Tuning an antibody Fv against a YCII-related protein

The target was a YCII-related domain-containing protein from Nitrososphaerota, possibly just one domain of it.

Target sequence: MPYFVVLLETIAGVEPTQNQRRSHLDHLASLKARGILFASGRFKDGSGGLYILEAKNIEEARSLAESDPYVKFGLRRCTVKEWDRVY

Starting Fv, numbered sequentially along each chain: VH: QVQLVQSGGEVKKPGASVKVSCKASGYTFTDYAISWVRQAPGQGLEWMGWIYPYDGDTNYEQKFQGRVTMTTDTSTGTAYMELRSLTSDDTAVYYCARRYFISDEKQSAFFLFVWGQGTTVTVSS VL: DIQLTQSPDSLAVSLGERATINCKSSQSFLPSNDGYTDLAWYQQKPGQPPKLLIYWNSQRFSGVPDRFSGSGSGTDFTLTISSLQAEDVAVYYCQQLYGGTLTFGGGTKVDIK

A model of the two together, with the target as the first chain:
């Protein structure tokens, strides 16, 4: 199963509410429960975070990323990149 | 061949409601948000909101909050937009459009690709 | 919320001449290197739905002729038609997404002089 990095970056003037942040965390918890969230974390400098998915292909990875409340509500800039895991 | 086919035009009286349908085909319906955009005669495009069929989440433009309801029927691949308490100012062509998400290694964007043919709603007193 | 202001409201250009359409955003909400993610251009011919021309500010959508180009950064963006043809008579709209809200410019009507 290929791996995909979902990079989420802050957008100037856009801050998620507490409820929106909770919804994002629920999305990540759901991915973890389905066994497709490999890793997730926030950047210490506050510029955003990333998570790593297992998905069939880039189209599925983009669909999973778009379902994230942070992405579908336009609260973060989202980039998705296939990742060749070597370790 | 992604397609969005909308219901036919309607004539309504002030105070009524209208519900426009948008039948999607050629793609996985639950994977993409559907935006609704209207255009009054001789005027520009006005975004009304979107619905995400996977979970039913919606985001409505402030102007329409409380008057609009967007829904989907995933079994038929159909999106709906209902606008209530119509006035003559609501006379417009109403479009559905699939919101497309694209990303590369540096950037992402959302834009409206594949539009329905439009549904003319006329509100006359 | 943001506003997109297009200028001019209408434009008459001779066949084969250059048409230039401007779009100004009320806010540079993009990160300095994010100009590709938030600006799109659409063409709308009479009686038809809009069609996507440009996304990421300058990327032509598949099948869009080379005479269409997008440029700009920050708050100021331009759509250029390098050699206007008869089928280019239309209204052109810019669009950005910010905080989950899509915003369209007011439109620029392009006619043949």
């Amino acid at each position: 199963m290929p791996y995909f990095v979902v990079l989420l970056e802050t957008i100037a003037g856009v801050e998620p509410t507490q409820n929106q942040r909770r919804s994002h965390l629920d999305h990540l918890a759901s991915l973890k429960a389905r066994g497709i969230l490999f890793a997730s974390g926030r950047f210490k400098d506050g510029s955003g975070g990333l998570y790593i998915l297992e998905a069939k292909n880039i189209e599925e990875a983009r669909s999973l990323a778009e379902s994230d409340p942070y992405v579908k509500f336009g609260l973060r800039r989202c980039t998705v990149k296939e990742w060749d895991r070597v370790y | 061949q992604v397609q969005l086919v909308q219901s036919g035009g309607e004539v309504k009286k002030p105070g009524a409601s209208v519900k426009v349908s948008c039948k999607a085909s050629g793609y996985t319906f639950t994977d993409y948000a559907i935006s609704w955009v209207r255009q009054a005669p001789g005027q520009g495009l006005e975004w009304m909101g979107w619905i995400y069929p996977y979970d039913g989440d919606t985001n409505y433009e402030q102007k329409f909050q409380g008057r609009v309801t967007m829904t989907t029927d995933t079994s038929t691949g159909t999106a709906y937009m209902e606008l209530r308490s119509l006035t003559s100012d609501d006379t417009a062509v109403y479009y559905c459009a699939r919101r497309y998400f694209i990303s590369d290694e540096k950037q992402s964007a959302f834009f409206l690709f594949v539009w329905g043919q439009g549904t003319t709603v006329t509100v006359s007193s | 919320d943001i506003q997109l202001t297009q200028s001019p409201d209408s434009l008459a250009v001779s066949l084969g001449e250059r048409a230039t359409i401007n779009c100004k955003s009320s806010q540079s909400f993009l990160p300095s290197n994010d100009g590709y993610t938030d600006l799109a251009w659409y063409q709308q011919k009479p009686g038809q739905p809009p069609k996507l021309l440009i996304y990421w500010n300058s990327q032509r959508f598949s099948g869009v002729p080379d005479r269409f180009s997008g440029s700009g950064s920050g708050t100021d963006f331009t759509l250029t038609i390098s050699s206007l043809q008869a089928e280019d008579v239309a209204v052109y709209y810019c669009q950005q997404l910010y905080g989950g809200t899509l915003t369209f410019g007011g439109g620029t009507k392009v006619d043949i002089k």

All structures and effects on binding here are computed predictions, presumably reasonable guesses but never measured.

The first step, VH p.Ala109Gly, roughly matched the starting design in predicted binding. Neither side chain at this CDR-H3 position made a steady target contact, so losing the methyl group apparently cost little. The starting design remained the baseline.

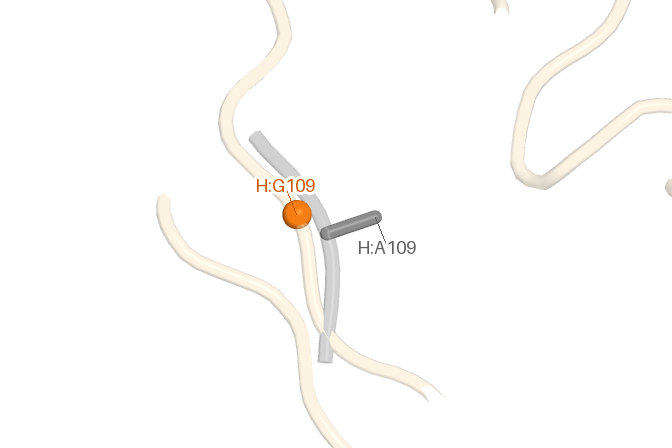
VH p.Ala109Gly, with no target residue close enough to draw; close-ups show old side chains in gray, new ones in orange and target residues in blue. Only one of the repeated predictions is pictured each time, with dashes for its possible hydrogen bonds; the text goes by what most predictions agree on, which may be fewer bonds.

Next came VH p.Phe101Tyr, whose predicted binding was weaker than the baseline's. This CDR-H3 phenylalanine had rested against target Arg62, Glu66 and Cys78, whereas the variant could not be placed reliably. Tyrosine adds only a hydroxyl, so the site may lack room or a partner for it. Phenylalanine stayed.

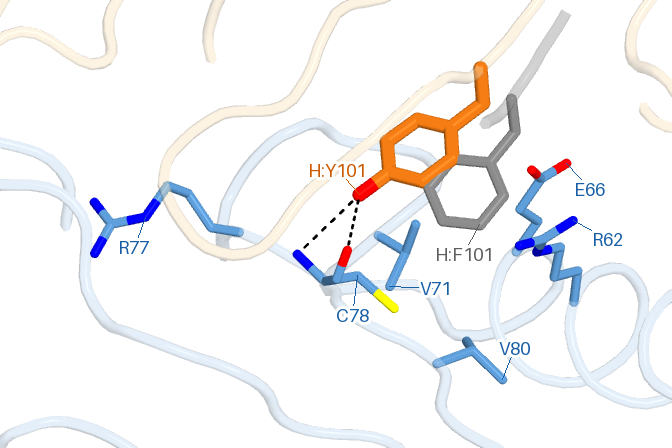
VH p.Phe101Tyr near target Arg62, Glu66, Val71 and Cys78.

Here's the deal with VH p.Ser103Val + p.Gln107Ala: it was predicted to bind worse. In CDR-H3, VH Ser103 had hydrogen-bonded through its backbone to target Arg62 and through its hydroxyl to the backbone of target Val80. VH Gln107 only grazed target Cys78 and Thr79. The variant's position was uncertain, neither change could be blamed alone, and the pair was dropped.

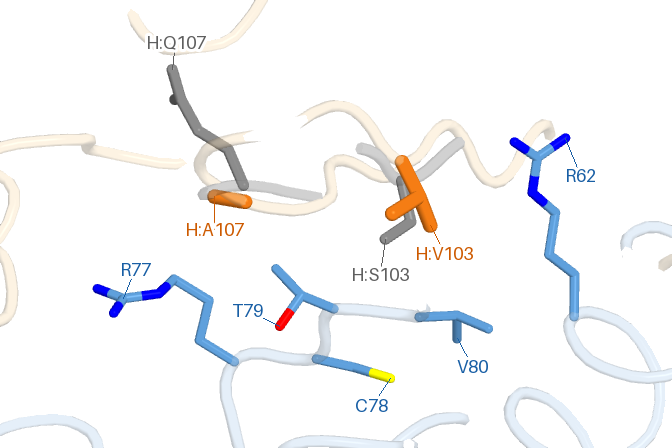
VH p.Ser103Val + p.Gln107Ala near target Arg62, Cys78, Thr79 and Val80.

The set VH p.Tyr32Lys + p.Ser103Val + VL p.Leu30Ile outperformed the baseline in the prediction and replaced it. In CDR-H1, VH Tyr32 had made no steady contact, but lysine formed a salt bridge with target Glu66, while VH Arg99 lost its own bridge to that residue. VH Val103 kept the backbone bond to target Arg62 and nestled against Arg62, Cys78, Thr79 and Val80. VL position 30 had no lasting contact either way.

Nearby, VH Asp104 and Glu105 gained backbone-to-backbone bonds with target Val80, and VL Tyr98 reached target Ile11. VH Tyr52 lost touch with target Ser67, and VH Phe101 with target Arg62. Valine favors extended backbones and plausibly suited this strand edge, but it had also been in the previous variant, so context evidently mattered.

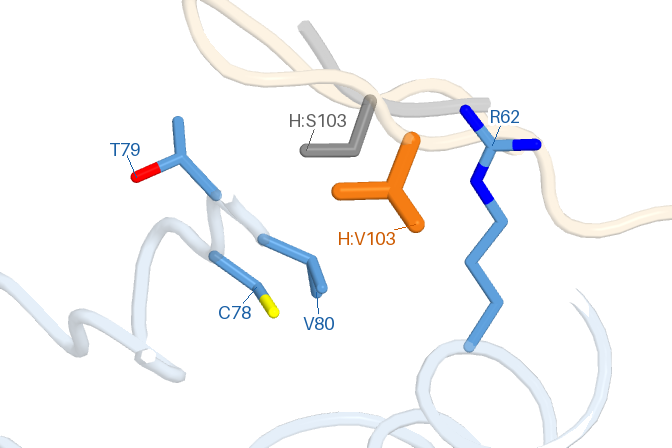
VH p.Ser103Val among target Arg62, Cys78, Thr79 and Val80.

For VH p.Arg99Asn + p.Asp104Asn, computed binding was far weaker, with no dependable placement, and the baseline stood. VH Arg99 had hydrogen-bonded to the backbone of target Lys72, which the much shorter asparagine might not reach. VH Asp104 held target Val80 through its backbone, which asparagine could also do. That made the arginine the likelier loss, though it was not tested alone.

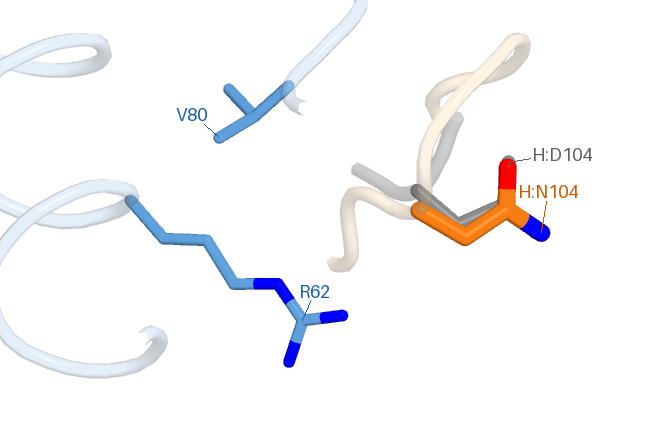
VH p.Asp104Asn, laid onto the earlier design's pose, near target Arg62 and Val80.

With VH p.Tyr52Arg, the story was much worse predicted binding. The CDR-H2 tyrosine had lain against target Lys72, and the variant found no convincing fit. An aromatic ring suits lysine's long side chain, whereas arginine probably brought like charges together. The change was discarded.

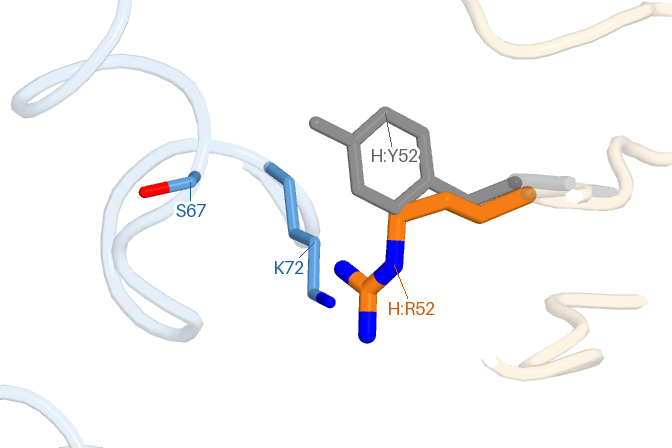
VH p.Tyr52Arg, laid onto the earlier design's pose, near target Ser67 and Lys72.

The pair VH p.Tyr52Leu + p.Asn59Trp fell far below the baseline in modelled binding and was set aside. Both sit in CDR-H2, where VH Tyr52 had touched target Lys72 and VH Asn59 target Phe73. No trustworthy complex emerged. Leucine removed the ring and tryptophan added considerable bulk, so either could have spoiled the fit.

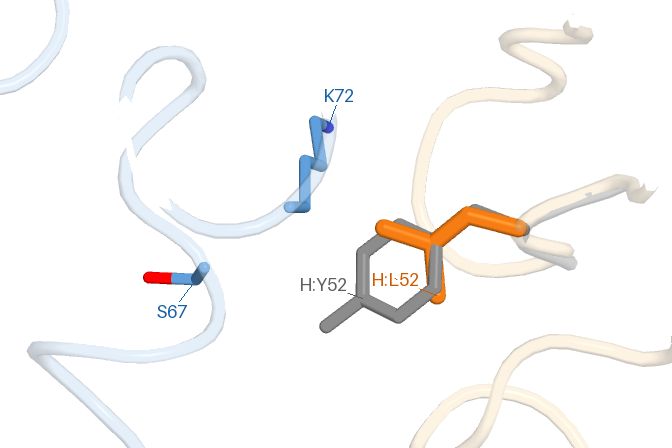
VH p.Tyr52Leu, laid onto the earlier design's pose, near target Ser67 and Lys72.

Then came VH p.Tyr52Phe + p.Lys106Glu, whose expected binding was far weaker, with the Fv's placement unresolved. Phenylalanine preserved the ring that had met target Lys72, and VH Lys106 in CDR-H3 had only brushed target Thr79, so the contacts offered little explanation. The missing hydroxyl or the charge reversal might have mattered. Neither change was kept.

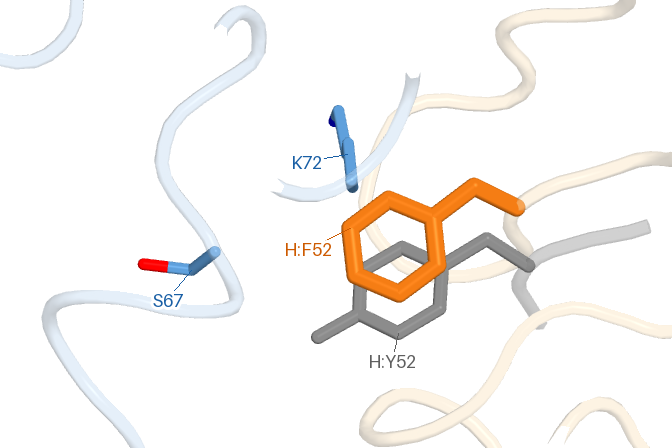
VH p.Tyr52Phe near target Ser67 and Lys72.

As for VH p.Asp104Thr + p.Gln107Ala + VL p.Pro31Phe, it was predicted to bind better and became the baseline. VH Thr104 retained the backbone bond to target Val80, and VH Ala107, like glutamine, just skimmed target Cys78 and Thr79. In CDR-L1, VL Pro31 had lacked a steady contact, but phenylalanine settled against target Ala12 and Arg77. VH Phe110 also gained contact with target Lys72, while VH Phe101 lost target Cys78. A ring beside arginine is favorable chemistry and may have helped, though the three changes were not separated.

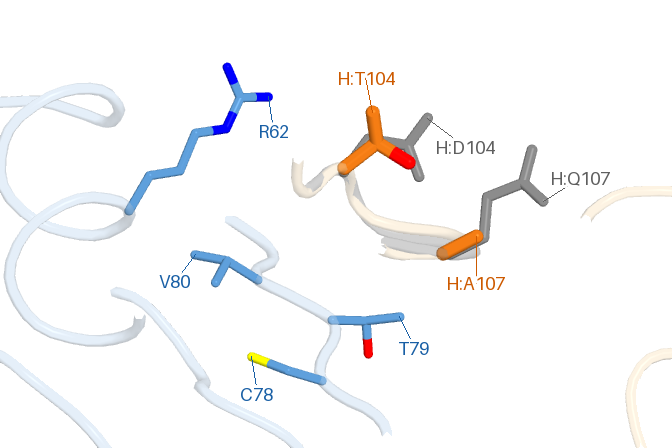
VH p.Asp104Thr + p.Gln107Ala near target Arg62, Cys78, Thr79 and Val80.

The single change VH p.Lys32Gln left predicted binding far short of the baseline. The lysine's salt bridge with target Glu66 gave way to a glancing contact. Glutamine is polar but shorter and uncharged, which suggested that this spot needed a positive charge with enough reach. Lysine was retained.

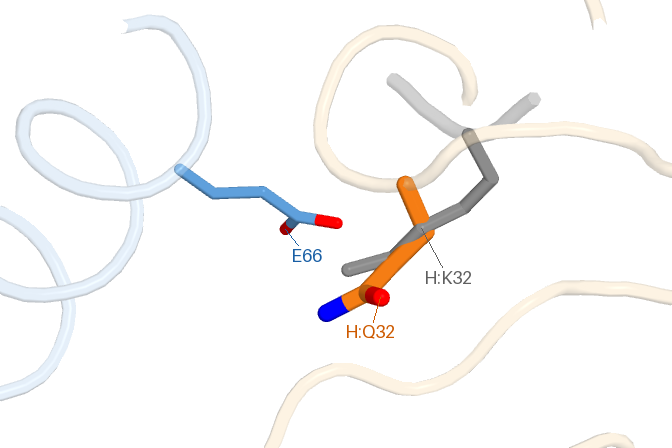
VH p.Lys32Gln beside target Glu66.

For VH p.Thr104Asn + p.Glu105Asp, modelled binding was stronger, and both changes were carried forward. VH Asn104 kept the backbone bond to target Val80. VH Asp105 still leaned on target Lys81, a natural neighbor for an acid, but lacked the backbone bond to target Val80 that glutamate had made. These contacts did not explain the gain. Asparagine's acceptance here did add to the suspicion that losing VH Arg99 had caused the earlier drop.

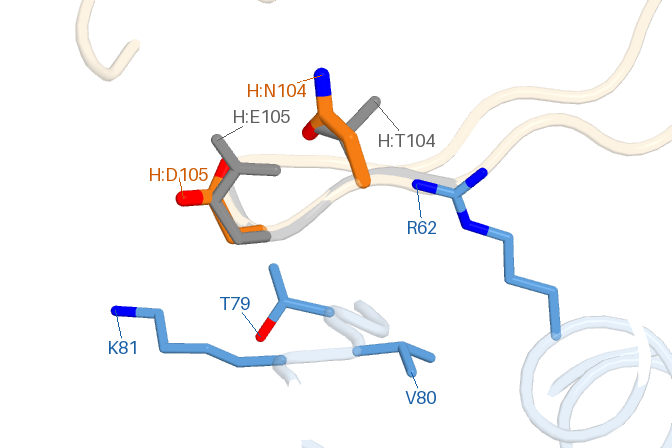
VH p.Thr104Asn + p.Glu105Asp near target Arg62, Thr79, Val80 and Lys81.

The upshot of VH p.Asp105Pro + p.Ala109Gly + p.Phe110Tyr was far worse predicted binding, with no reliable arrangement, so the baseline held. VH Asp105 had touched target Lys81 and VH Phe110 target Lys72, while VH Ala109 had no steady partner. Glycine had been harmless in the starting design, pointing tentatively to the proline or the added hydroxyl.

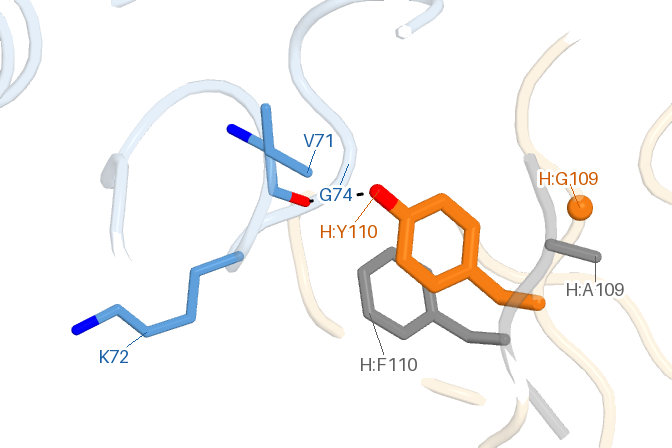
VH p.Ala109Gly + p.Phe110Tyr near target Val71, Lys72 and Gly74.

The set VH p.Asn104Thr + p.Asp105Pro underperformed the baseline by a wide computed margin and was dropped. The old residues had met target Val80 and Lys81 respectively, and the variant could not be positioned with confidence. Threonine had already served at VH position 104, making proline the main suspect.

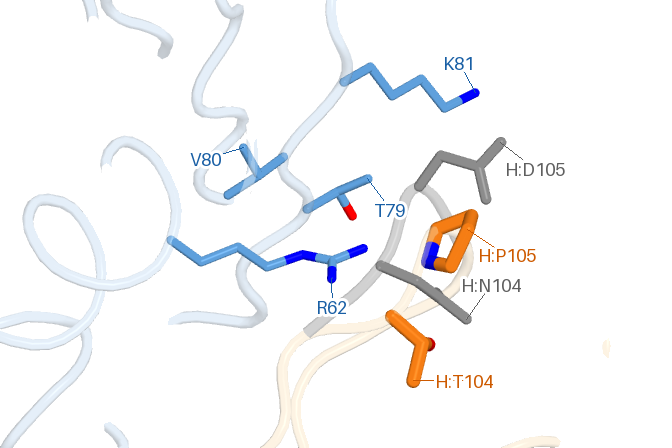
VH p.Asn104Thr + p.Asp105Pro near target Arg62, Thr79, Val80 and Lys81.

For VH p.Asp105Pro alone, predicted binding was far weaker, again without a credible fit, so aspartate stayed. Proline removed the acid beside target Lys81. It also restricts the backbone and has no amide hydrogen to donate, which probably disrupted the loop's pairing with the target strand at Val80. This change could by itself account for both preceding results.

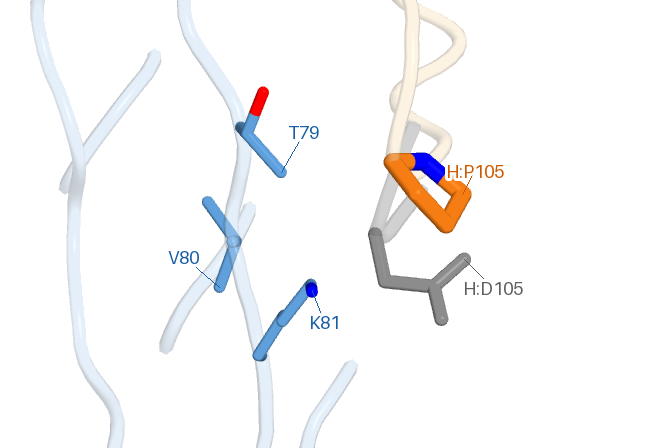
VH p.Asp105Pro near target Thr79, Val80 and Lys81.

With VH p.Asp31Thr + p.Asp105Pro, the Fv was expected to bind much worse, and the pair was rejected. VH Asp31 in CDR-H1 had only a marginal contact with target Glu66, and VH Asp105 had rested on target Lys81. The variant's placement was unclear. Threonine did not rescue the proline, and its own effect remained unknown.

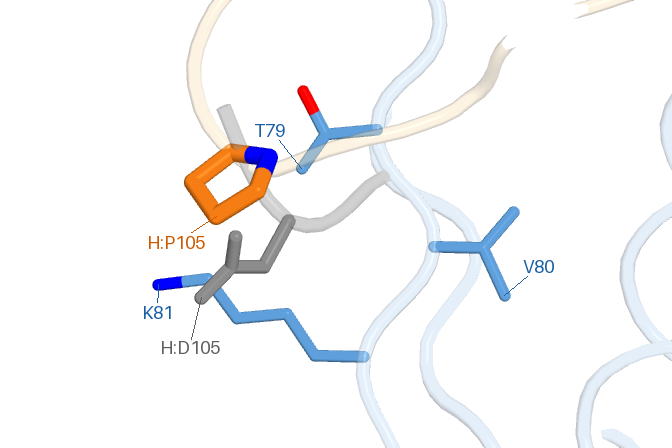
VH p.Asp105Pro beside target Thr79, Val80 and Lys81.

The change VL p.Asp34Ser beat the baseline in predicted binding and was kept. This CDR-L1 aspartate had formed a salt bridge with target Arg77 in the starting design, but by now it had no steady contact, and neither did serine. The difference appeared at VL Ser32, which gained backbone and side-chain hydrogen bonds to target Glu9. Removing an idle negative charge may have let the loop approach that glutamate.

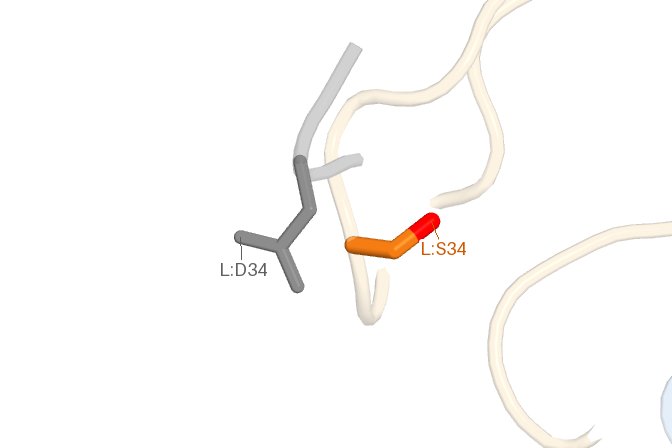
VL p.Asp34Ser, with the old binder laid onto the new pose and no target residue close enough to draw.

That was the best design overall, with a confidently modelled interface and far better predicted binding than the start. It carried VH p.Tyr32Lys + p.Ser103Val + p.Asp104Asn + p.Glu105Asp + p.Gln107Ala and VL p.Leu30Ile + p.Pro31Phe + p.Asp34Ser.

Final sequence: VH: QVQLVQSGGEVKKPGASVKVSCKASGYTFTDKAISWVRQAPGQGLEWMGWIYPYDGDTNYEQKFQGRVTMTTDTSTGTAYMELRSLTSDDTAVYYCARRYFIVNDKASAFFLFVWGQGTTVTVSS VL: DIQLTQSPDSLAVSLGERATINCKSSQSFIFSNSGYTDLAWYQQKPGQPPKLLIYWNSQRFSGVPDRFSGSGSGTDFTLTISSLQAEDVAVYYCQQLYGGTLTFGGGTKVDIK

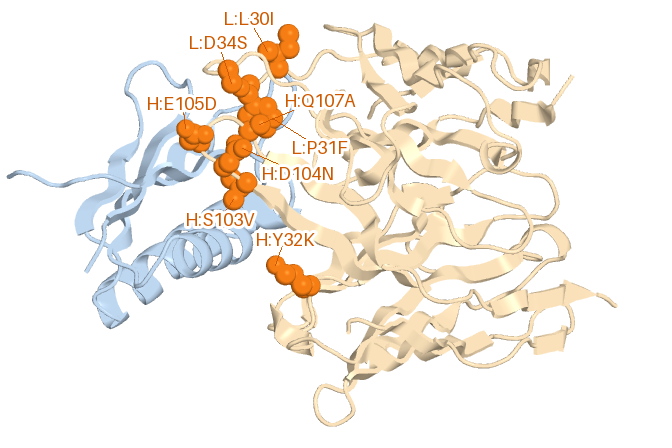
The whole final complex, with the target in pale blue, the binder in pale orange and side chains differing from the start as orange spheres.

So what did this target want? On its helical face, the predictions favored a positive charge at VH Lys32 for target Glu66, with VH Phe101 against target Glu66 and Val71. Target Lys72 was surrounded by the rings of VH Tyr52 and Phe110 and the acids VH Asp55 and Asp57, while VH Arg99 bonded to its backbone. Target Phe73 met the ring of VH Trp50 and the backbone of VL Gly100.

Along the target strand from Cys78 to Lys81, the predictions favored a compact hydrophobic VH Val103, a hydrogen bond from VH Ser108, and backbone pairing with target Val80. VH position 104 accepted Asp, Thr or Asn, while position 105 suited an acid, and both bonded to target Val80 in the final model. The light chain supplied rings, VL Phe29 and Phe31 at target Arg77 and VL Tyr98 at target Ile11 and Val14, plus VL Ser32 for target Glu9.

The clearest predicted things to avoid were proline at VH 105, arginine at VH 52, glutamine at VH 32 and tyrosine at VH 101. Once the other changes were in place, serine was also preferred to an unpaired acid at VL 34.